User: The target is 30S ribosomal protein S25e from the TACK group.

Target sequence: MSEKQKEKIVRSVEVTQDMLDEMKKALRRAKAVTPQSLAESYGIKVSVAKRVLRELEREGVVVYVNGNSKLKIYRGVES

Starting binder: SNEELIKILKIIERRMIEDPSEELLDPAIIVLRLFGIDDEEVRQRVREIASAFNKYRYYYDRSPSEAERYKRELREAMERLLEVLRQ

Predicted starting complex, target first:
Amino acid sequence: MSEKQKEKIVRSVEVTQDMLDEMKKALRRAKAVTPQSLAESYGIKVSVAKRVLRELEREGVVVYVNGNSKLKIYRGVES
Amino acid sequence: SNEELIKILKIIERRMIEDPSEELLDPAIIVLRLFGIDDEEVRQRVREIASAFNKYRYYYDRSPSEAERYKRELREAMERLLEVLRQ
């Protein structure tokens, strides 16, 4: 459930709602993003960044482009 | 910005070294394409990276000394690409 996943991420205090909203705005037009680059940009764990990107993909904010189990590459839907 | 591209390429380089998989050349090429970068100098730098990475992958579990040599060549090839992207 998309809304339940957002609540889980915010409830764990790993990402605030304001931070999540900012991520959506920034990533919608991003030419490329990886869990690692997102984690570095926002000072969060890579595991958290992976969850955020899966949720944003489910919401249609980013699109999976290429990758493997070790490295996933997304782009913003409006990029 | 090229700053984001450089950041992602350095992430890919680290993964190439830590877990040398063939799929890591394709990710690097795809990221360059997503940023709209496709000139001959960049293509040449990518060929140099591919050559060094393929040799590193080959020796990774066969010869530590050769693997170390080609790891160094891979890092140098990547730096040459990054220098082009910084201009």

Model: All structures and binding outcomes here are computed predictions, plausible but unmeasured.

User: Binder Ile12 rests against target Leu71, while binder Gln44 has no lasting contact. If we swap in I12V and Q44R, does the binder hold on any differently?

Model: Yes, its predicted hold is far weaker. Val12 only grazes Leu71, and Arg44 finds no steady partner. The shorter valine may leave a hydrophobic gap, though the replacements cannot be judged separately.

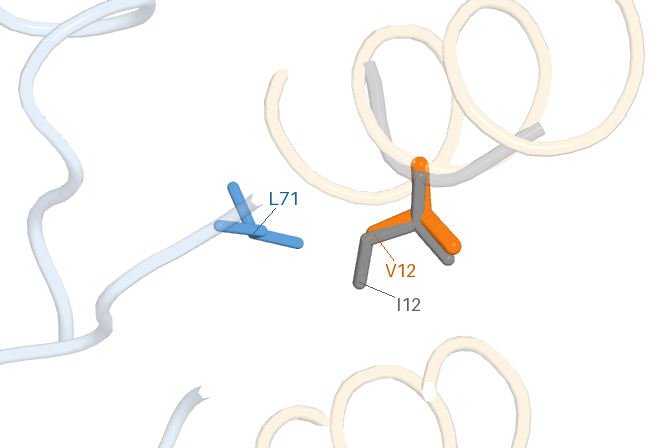
I12V is shown beside target Leu71, with the old side chain gray, the new one orange and the target blue. Each close-up shows one of several predicted models, with close polar atoms joined by dashes; only those that persist from model to model count as bonds in the text.

User: Binder Ile8, also in helix 1, lies against target Ala32. With I8V and I12L, how would the binder fare relative to the running best, still the starting design?

Model: Likely far worse. The mutant has no reliable predicted placement, so its contacts are unknown. Both replacements remain hydrophobic, which suggests that size or branching matters too.

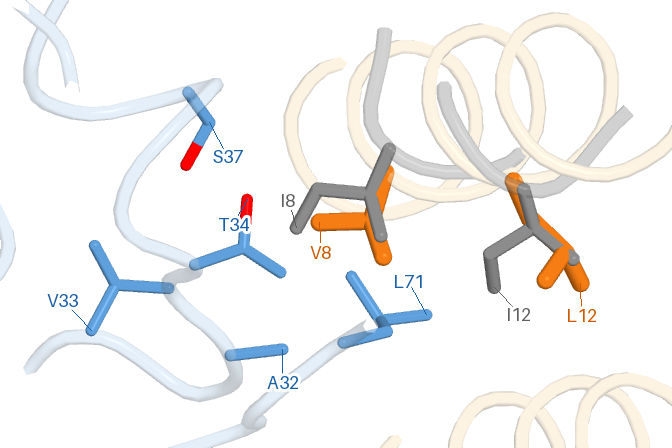
I8V and I12L are shown with target Ala32, Val33, Thr34, Ser37 and Leu71.

User: Binder Lys7 hydrogen-bonds to target Ser41, and binder Glu4 has no stable partner. True or false: E4Q with K7E would boost affinity.

Model: False; predicted affinity drops sharply, and no dependable bound arrangement emerges. Reversing the charge at position 7 may repel nearby target Glu40, although E4Q could contribute.

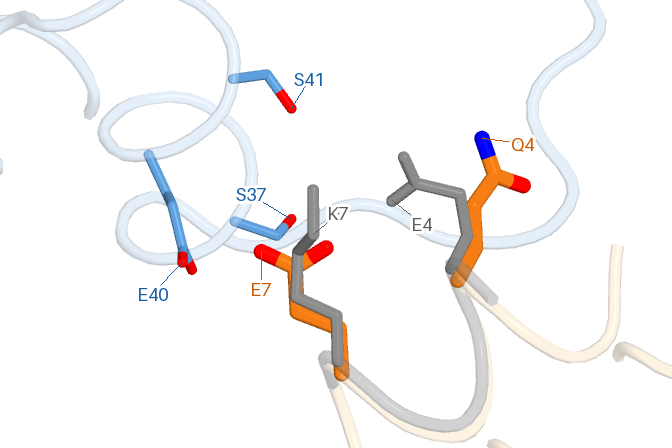
K7E and E4Q are shown with target Ser37, Glu40 and Ser41.

User: K7G and I8M replace the binder residues touching target Ser41 and Ala32. Does this mutant lose affinity?

Model: Yes, a large loss is predicted, and where the binder sits becomes uncertain. Glycine may destabilize helix 1, and flexible methionine may fit less snugly than branched isoleucine.

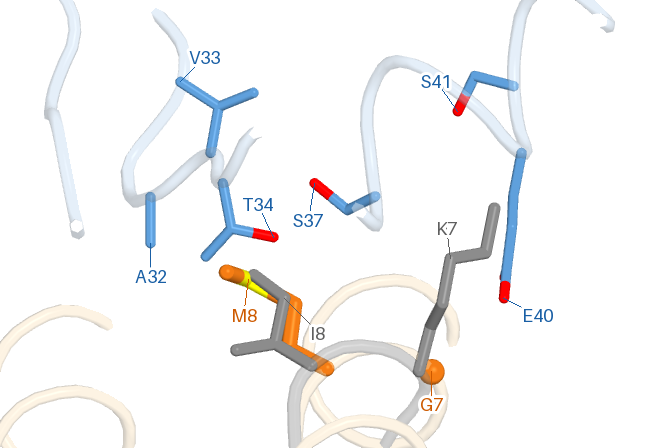
I8M and K7G appear with target residues including Ala32, Thr34, Ser37 and Ser41.

User: Binder Ile11 touches target Gln36 and Ser37, and Asp19 in the binder's loop forms a salt bridge with target Lys70. Do I11Y and D19E change the hold?

Model: Yes, the modelled hold is much weaker. Tyr11 meets target Gln36 and Leu71 but leaves Ser37, while Glu19 keeps the bridge. Binder Ile8 and Glu23 gain contacts with target Thr34 and Asn68, respectively. The contacts do not readily explain the loss, though the bulky ring may fit poorly.

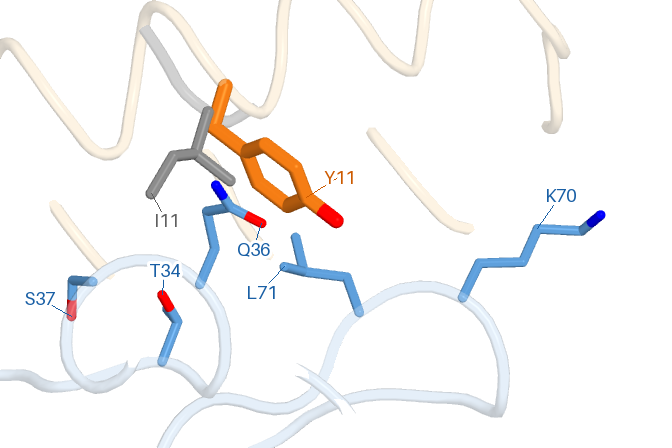
I11Y is shown with target Thr34, Gln36, Ser37, Lys70 and Leu71.

User: Were the binder to carry E4D and I8V, shortening its unengaged Glu4 and the isoleucine on target Ala32, how would it fare?

Model: Likely far worse than the running best. Asp4 touches target Ala30 and hydrogen-bonds to the backbone of target Lys31. Val8 meets target Ala32, Val33 and Thr34, but binder Ile11 leaves target Ser37. Helix 1 may settle less favorably despite the added contacts. Both mutants with Val8 fare badly, though neither isolates it.

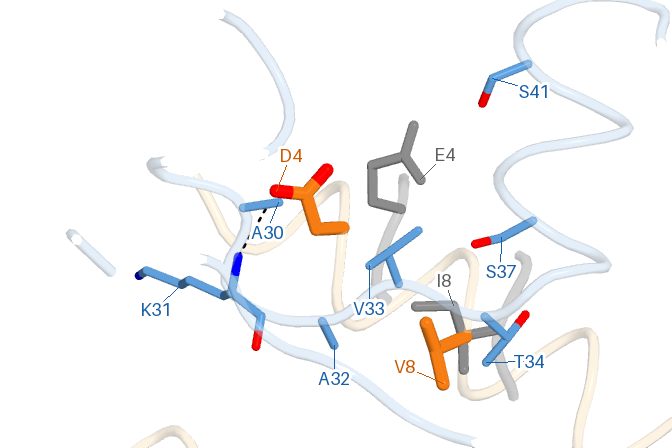
I8V and E4D appear with target residues including Ala30, Lys31, Ala32, Val33 and Thr34.

User: In binder helix 2, Leu24 brushes target Asn68 and Leu71, and Phe35 rests on target Lys31 and Ala32. True or false: L24M with F35M would raise affinity.

Model: False; computed affinity falls steeply, with no trustworthy placement. Methionine may be a poor substitute for the flat ring of Phe35 against this target loop, but L24M could share the blame.

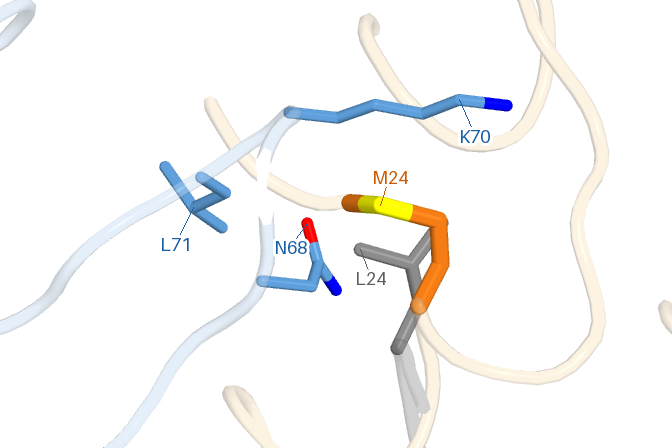
L24M is shown with target Asn68, Lys70 and Leu71.

User: Binder Arg15 only skims target Gln36 and Lys70, while binder Lys7 has its hydrogen bond to target Ser41. Does the K7R and R15K mutant lose affinity?

Model: No, it gains predicted affinity and becomes the running best, so both replacements carry forward. Arg7 has no steady contact, but Lys15 lies against target Gln36 and Leu71 and hydrogen-bonds to the Lys70 backbone. Binder Glu23 also meets target Asn68. The slimmer lysine plausibly fits where arginine's broad tip cannot, although its effect is not isolated.

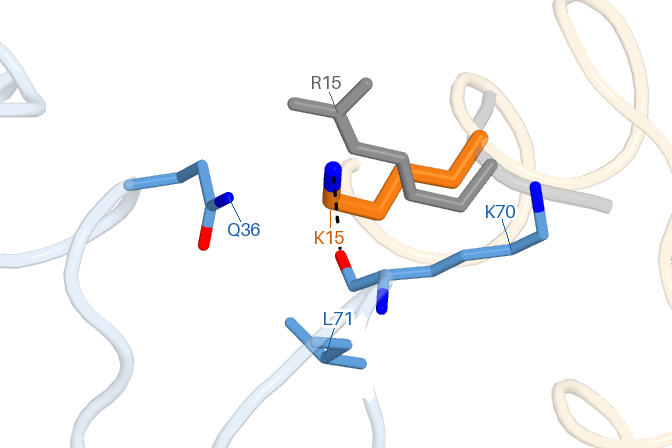
R15K is shown with target Gln36, Lys70 and Leu71.

User: Binder Ile11 still touches target Gln36 and Ser37, and binder Leu24 now grazes target Lys70 and Leu71. If we swap in I11V and L24Y, is the hold any different?

Model: Not really; it is predicted to be about the same, and neither is kept. Val11 retains only Gln36, while Tyr24 settles on Leu71. Binder Arg7 reaches Ser37, and binder Glu22 takes over from Glu23 at target Asn68. Binder Lys15 leaves Leu71, and binder Asp19 touches Lys70 without its salt bridge. Gains and losses may cancel.

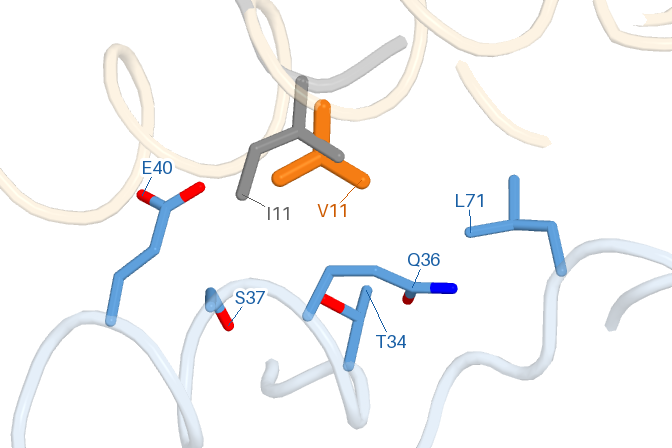
I11V is shown with target Thr34, Gln36, Ser37, Glu40 and Leu71.

User: Binder Lys15 engages target Gln36, Lys70 and Leu71. Binder Glu23 touches target Asn68 and makes a backbone hydrogen bond with it. How would K15D with E23N fare?

Model: Likely far worse than the running best. Asp15 has no lasting contact, Asn23 hardly reaches Asn68, and binder Leu34 comes off target Val65. Aspartate is probably too short for this site, and it cannot donate lysine's hydrogen bond. The looser contact at position 23 may matter too.

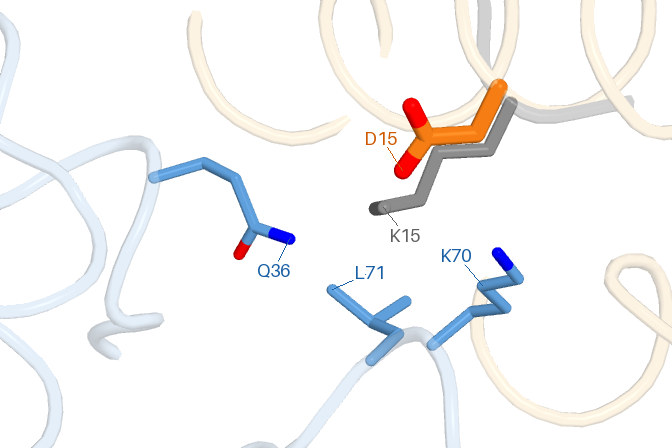
K15D is shown with target Gln36, Lys70 and Leu71.

User: Binder Glu4 now lightly touches target Ala32 and Ser37. True or false: E4F, together with K15E at that same lysine, would boost affinity.

Model: False; expected affinity is far lower, and the complex is too uncertain to assign contacts. Glutamate cannot donate that hydrogen bond either, and a large ring at position 4 may add to the trouble.

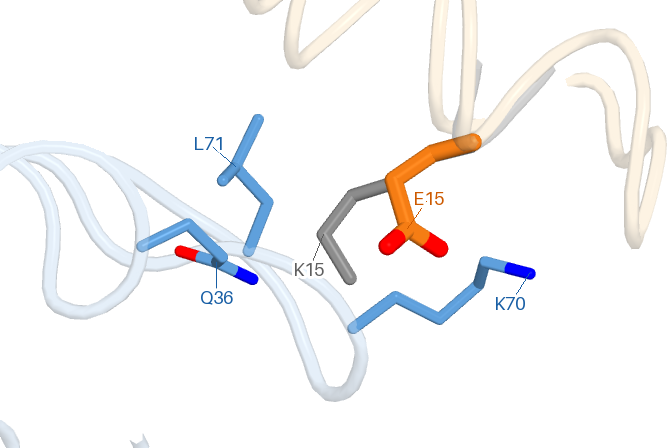
K15E is shown with target Gln36, Lys70 and Leu71.

User: Binder Arg33 in helix 2 and Arg57 in helix 3 have no persistent target contacts. Does the R33E and R57L mutant lose affinity?

Model: Yes, the predicted loss is large. Neither new residue engages the target, and binder Asp19 merely adds packing against target Lys70, so the contacts do not explain it. The binder's fold or overall charge might be responsible.

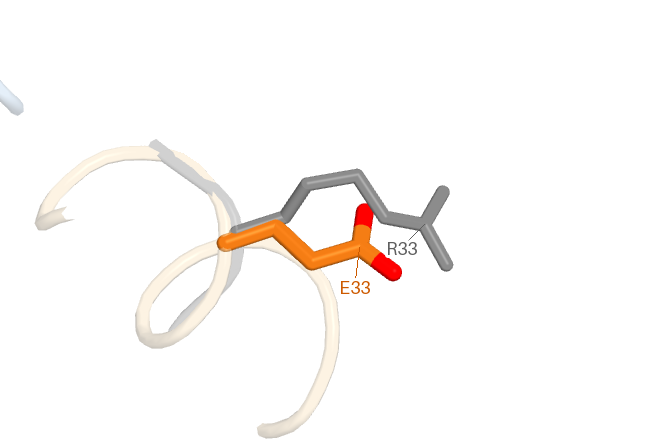
R33E is shown with no target residue near enough to draw.

User: Binder Arg14 forms a salt bridge with target Glu40, while binder Leu24 skims target Lys70 and Leu71. Do R14K and L24Q alter the hold?

Model: Yes, the modelled hold weakens. Lys14 loses the bridge, and binder Lys15 loses its contacts with target Gln36 and the Lys70 backbone. Gln24 hydrogen-bonds to target Asn68, binder Arg7 to target Ser41, and binder Asp19 leans on Lys70, apparently without compensating. Position 14 may need arginine's reach.

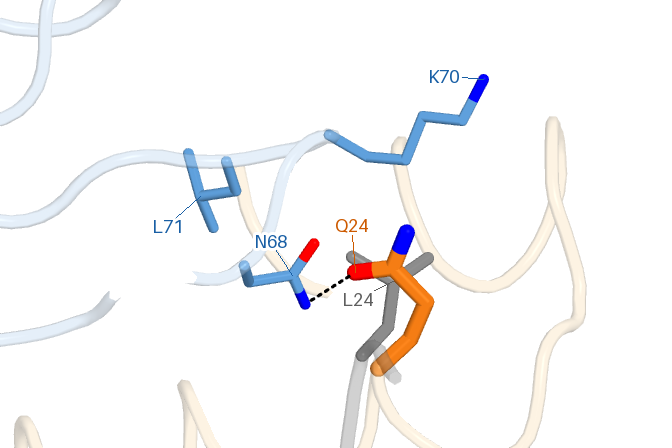
L24Q is shown with target Asn68, Lys70 and Leu71.

User: Binder Val31 sits on Ile73 in a target strand, and binder Glu23 on target Asn68. How would E23Q with V31F compare with the running best?

Model: Likely far worse, with no convincing bound arrangement. Phenylalanine may be too large for the space between helix 2 and the strand, though removing the charge at position 23 could also count.

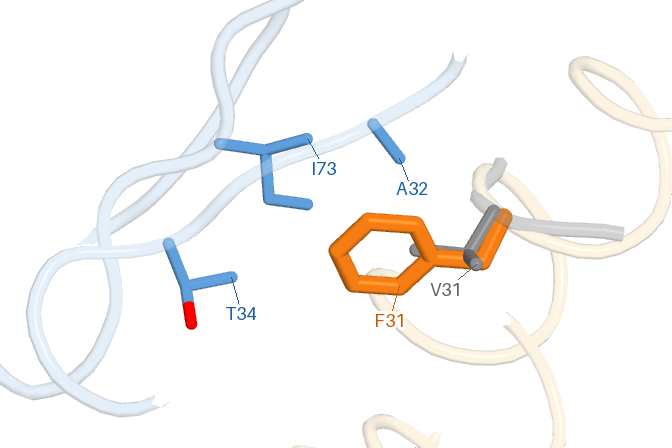
V31F is shown with target Ala32, Thr34 and Ile73.

User: Binder Lys15 bonds to the backbone of target Lys70, and binder Asp19 pairs with its charge. True or false: K15E with D19W would increase affinity.

Model: False; predicted affinity goes down. Glu15 only brushes Lys70, Trp19 lies against it in place of the salt bridge, and binder Leu24 settles on target Leu71. This new packing may explain why the loss is smaller than in the other mutants with an acidic residue 15.

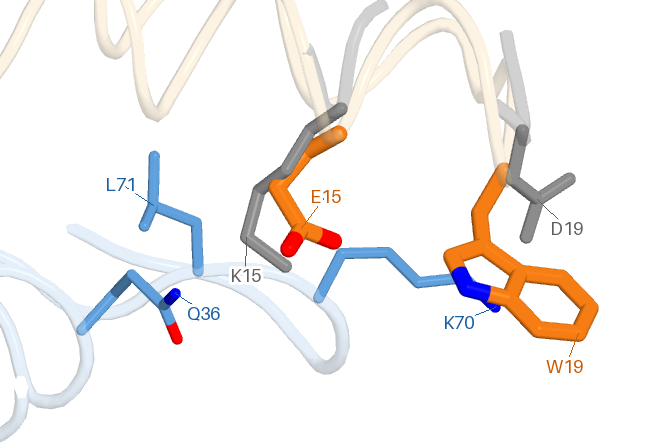
K15E and D19W are shown with target Gln36, Lys70 and Leu71.

User: Binder Leu34 rests on target Val65, and binder Arg14 pairs with target Glu40. Does the R14Y and L34W mutant lose affinity?

Model: Yes, it is predicted to lose a great deal, and it cannot be placed reliably. Tyrosine cannot form the salt bridge, and tryptophan may crowd the target strand; either could be responsible.

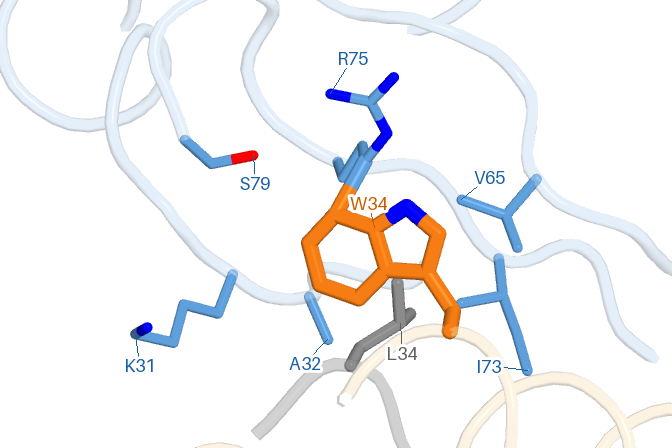
L34W appears with target residues including Lys31, Val65, Ile73 and Arg75.

User: Ser21 in the binder's loop touches target Lys70, and Pro27 in its second helix touches target Leu71. If we swap in S21Q and P27M, does the hold change?

Model: Yes, the binder is predicted to hold on better, and this mutant becomes the running best. Met27 spreads over target Gly67, Asn68, Leu71 and Ile73, while binder Gln21 and Glu23 hydrogen-bond to Asn68. Binder Ile12 leaves Leu71, and binder Lys15 gives up target Gln36 and the Lys70 backbone. Broader hydrophobic coverage, new hydrogen bonds and removing a helical proline may outweigh those losses, but neither replacement can take sole credit.

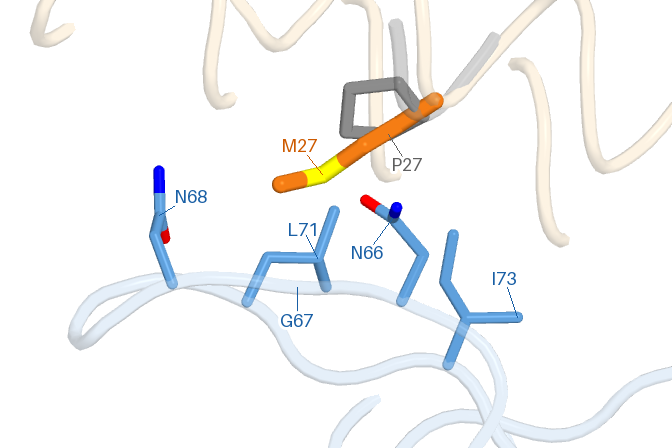
P27M is shown with target Asn66, Gly67, Asn68, Leu71 and Ile73.

User: Which design is best overall?

Model: The one carrying K7R, R15K, S21Q and P27M, which is predicted to bind far better than the start and has a confidently modelled interface.

Final binder: SNEELIRILKIIERKMIEDPQEELLDMAIIVLRLFGIDDEEVRQRVREIASAFNKYRYYYDRSPSEAERYKRELREAMERLLEVLRQ

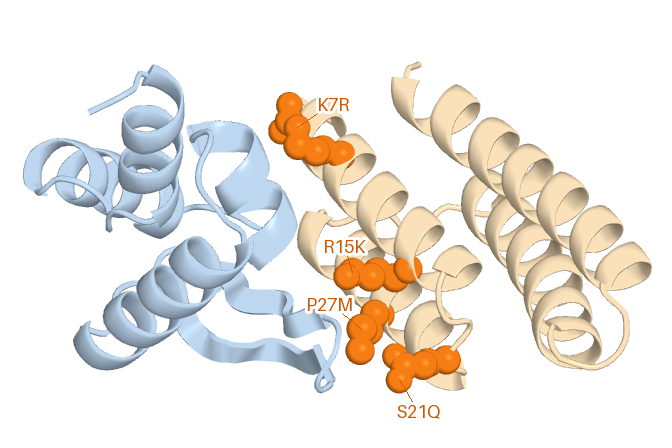
The whole final complex is shown with the target pale blue, the binder pale orange and the side chains that differ from the start as orange spheres.

User: What does this target want from a binder?

Model: The predictions favor closely fitting hydrophobic side chains on two helices. In helix 1, Ile8 meets target Ala32, and Ile11 meets target Gln36 and Ser37, with valine at 11 tolerated alongside L24Y. In helix 2, long, flexible Met27 covers the patch around target Leu71 and Ile73. Branched Ile30 and compact Val31 sit on target Asn66 and Ile73, and aromatic Phe35 lies on target Lys31 and Ala32.

Around these, they favor polar partners: binder Arg14 for target Glu40, binder Asp19 for target Lys70, and binder Gln21 and Glu23 for target Asn68. Lysine appears preferable at binder position 15, although its contacts vary.

Because replacements come in pairs, the warnings are tentative. The predictions disfavor acidic residues at binder positions 7 and 15, glycine at 7, reshaping Ile8 or Ile12, large rings at 11, 31 or 34, and replacing Arg14 or Phe35. They also argue against changing binder Arg33 and Arg57 together, even though neither steadily touches the target.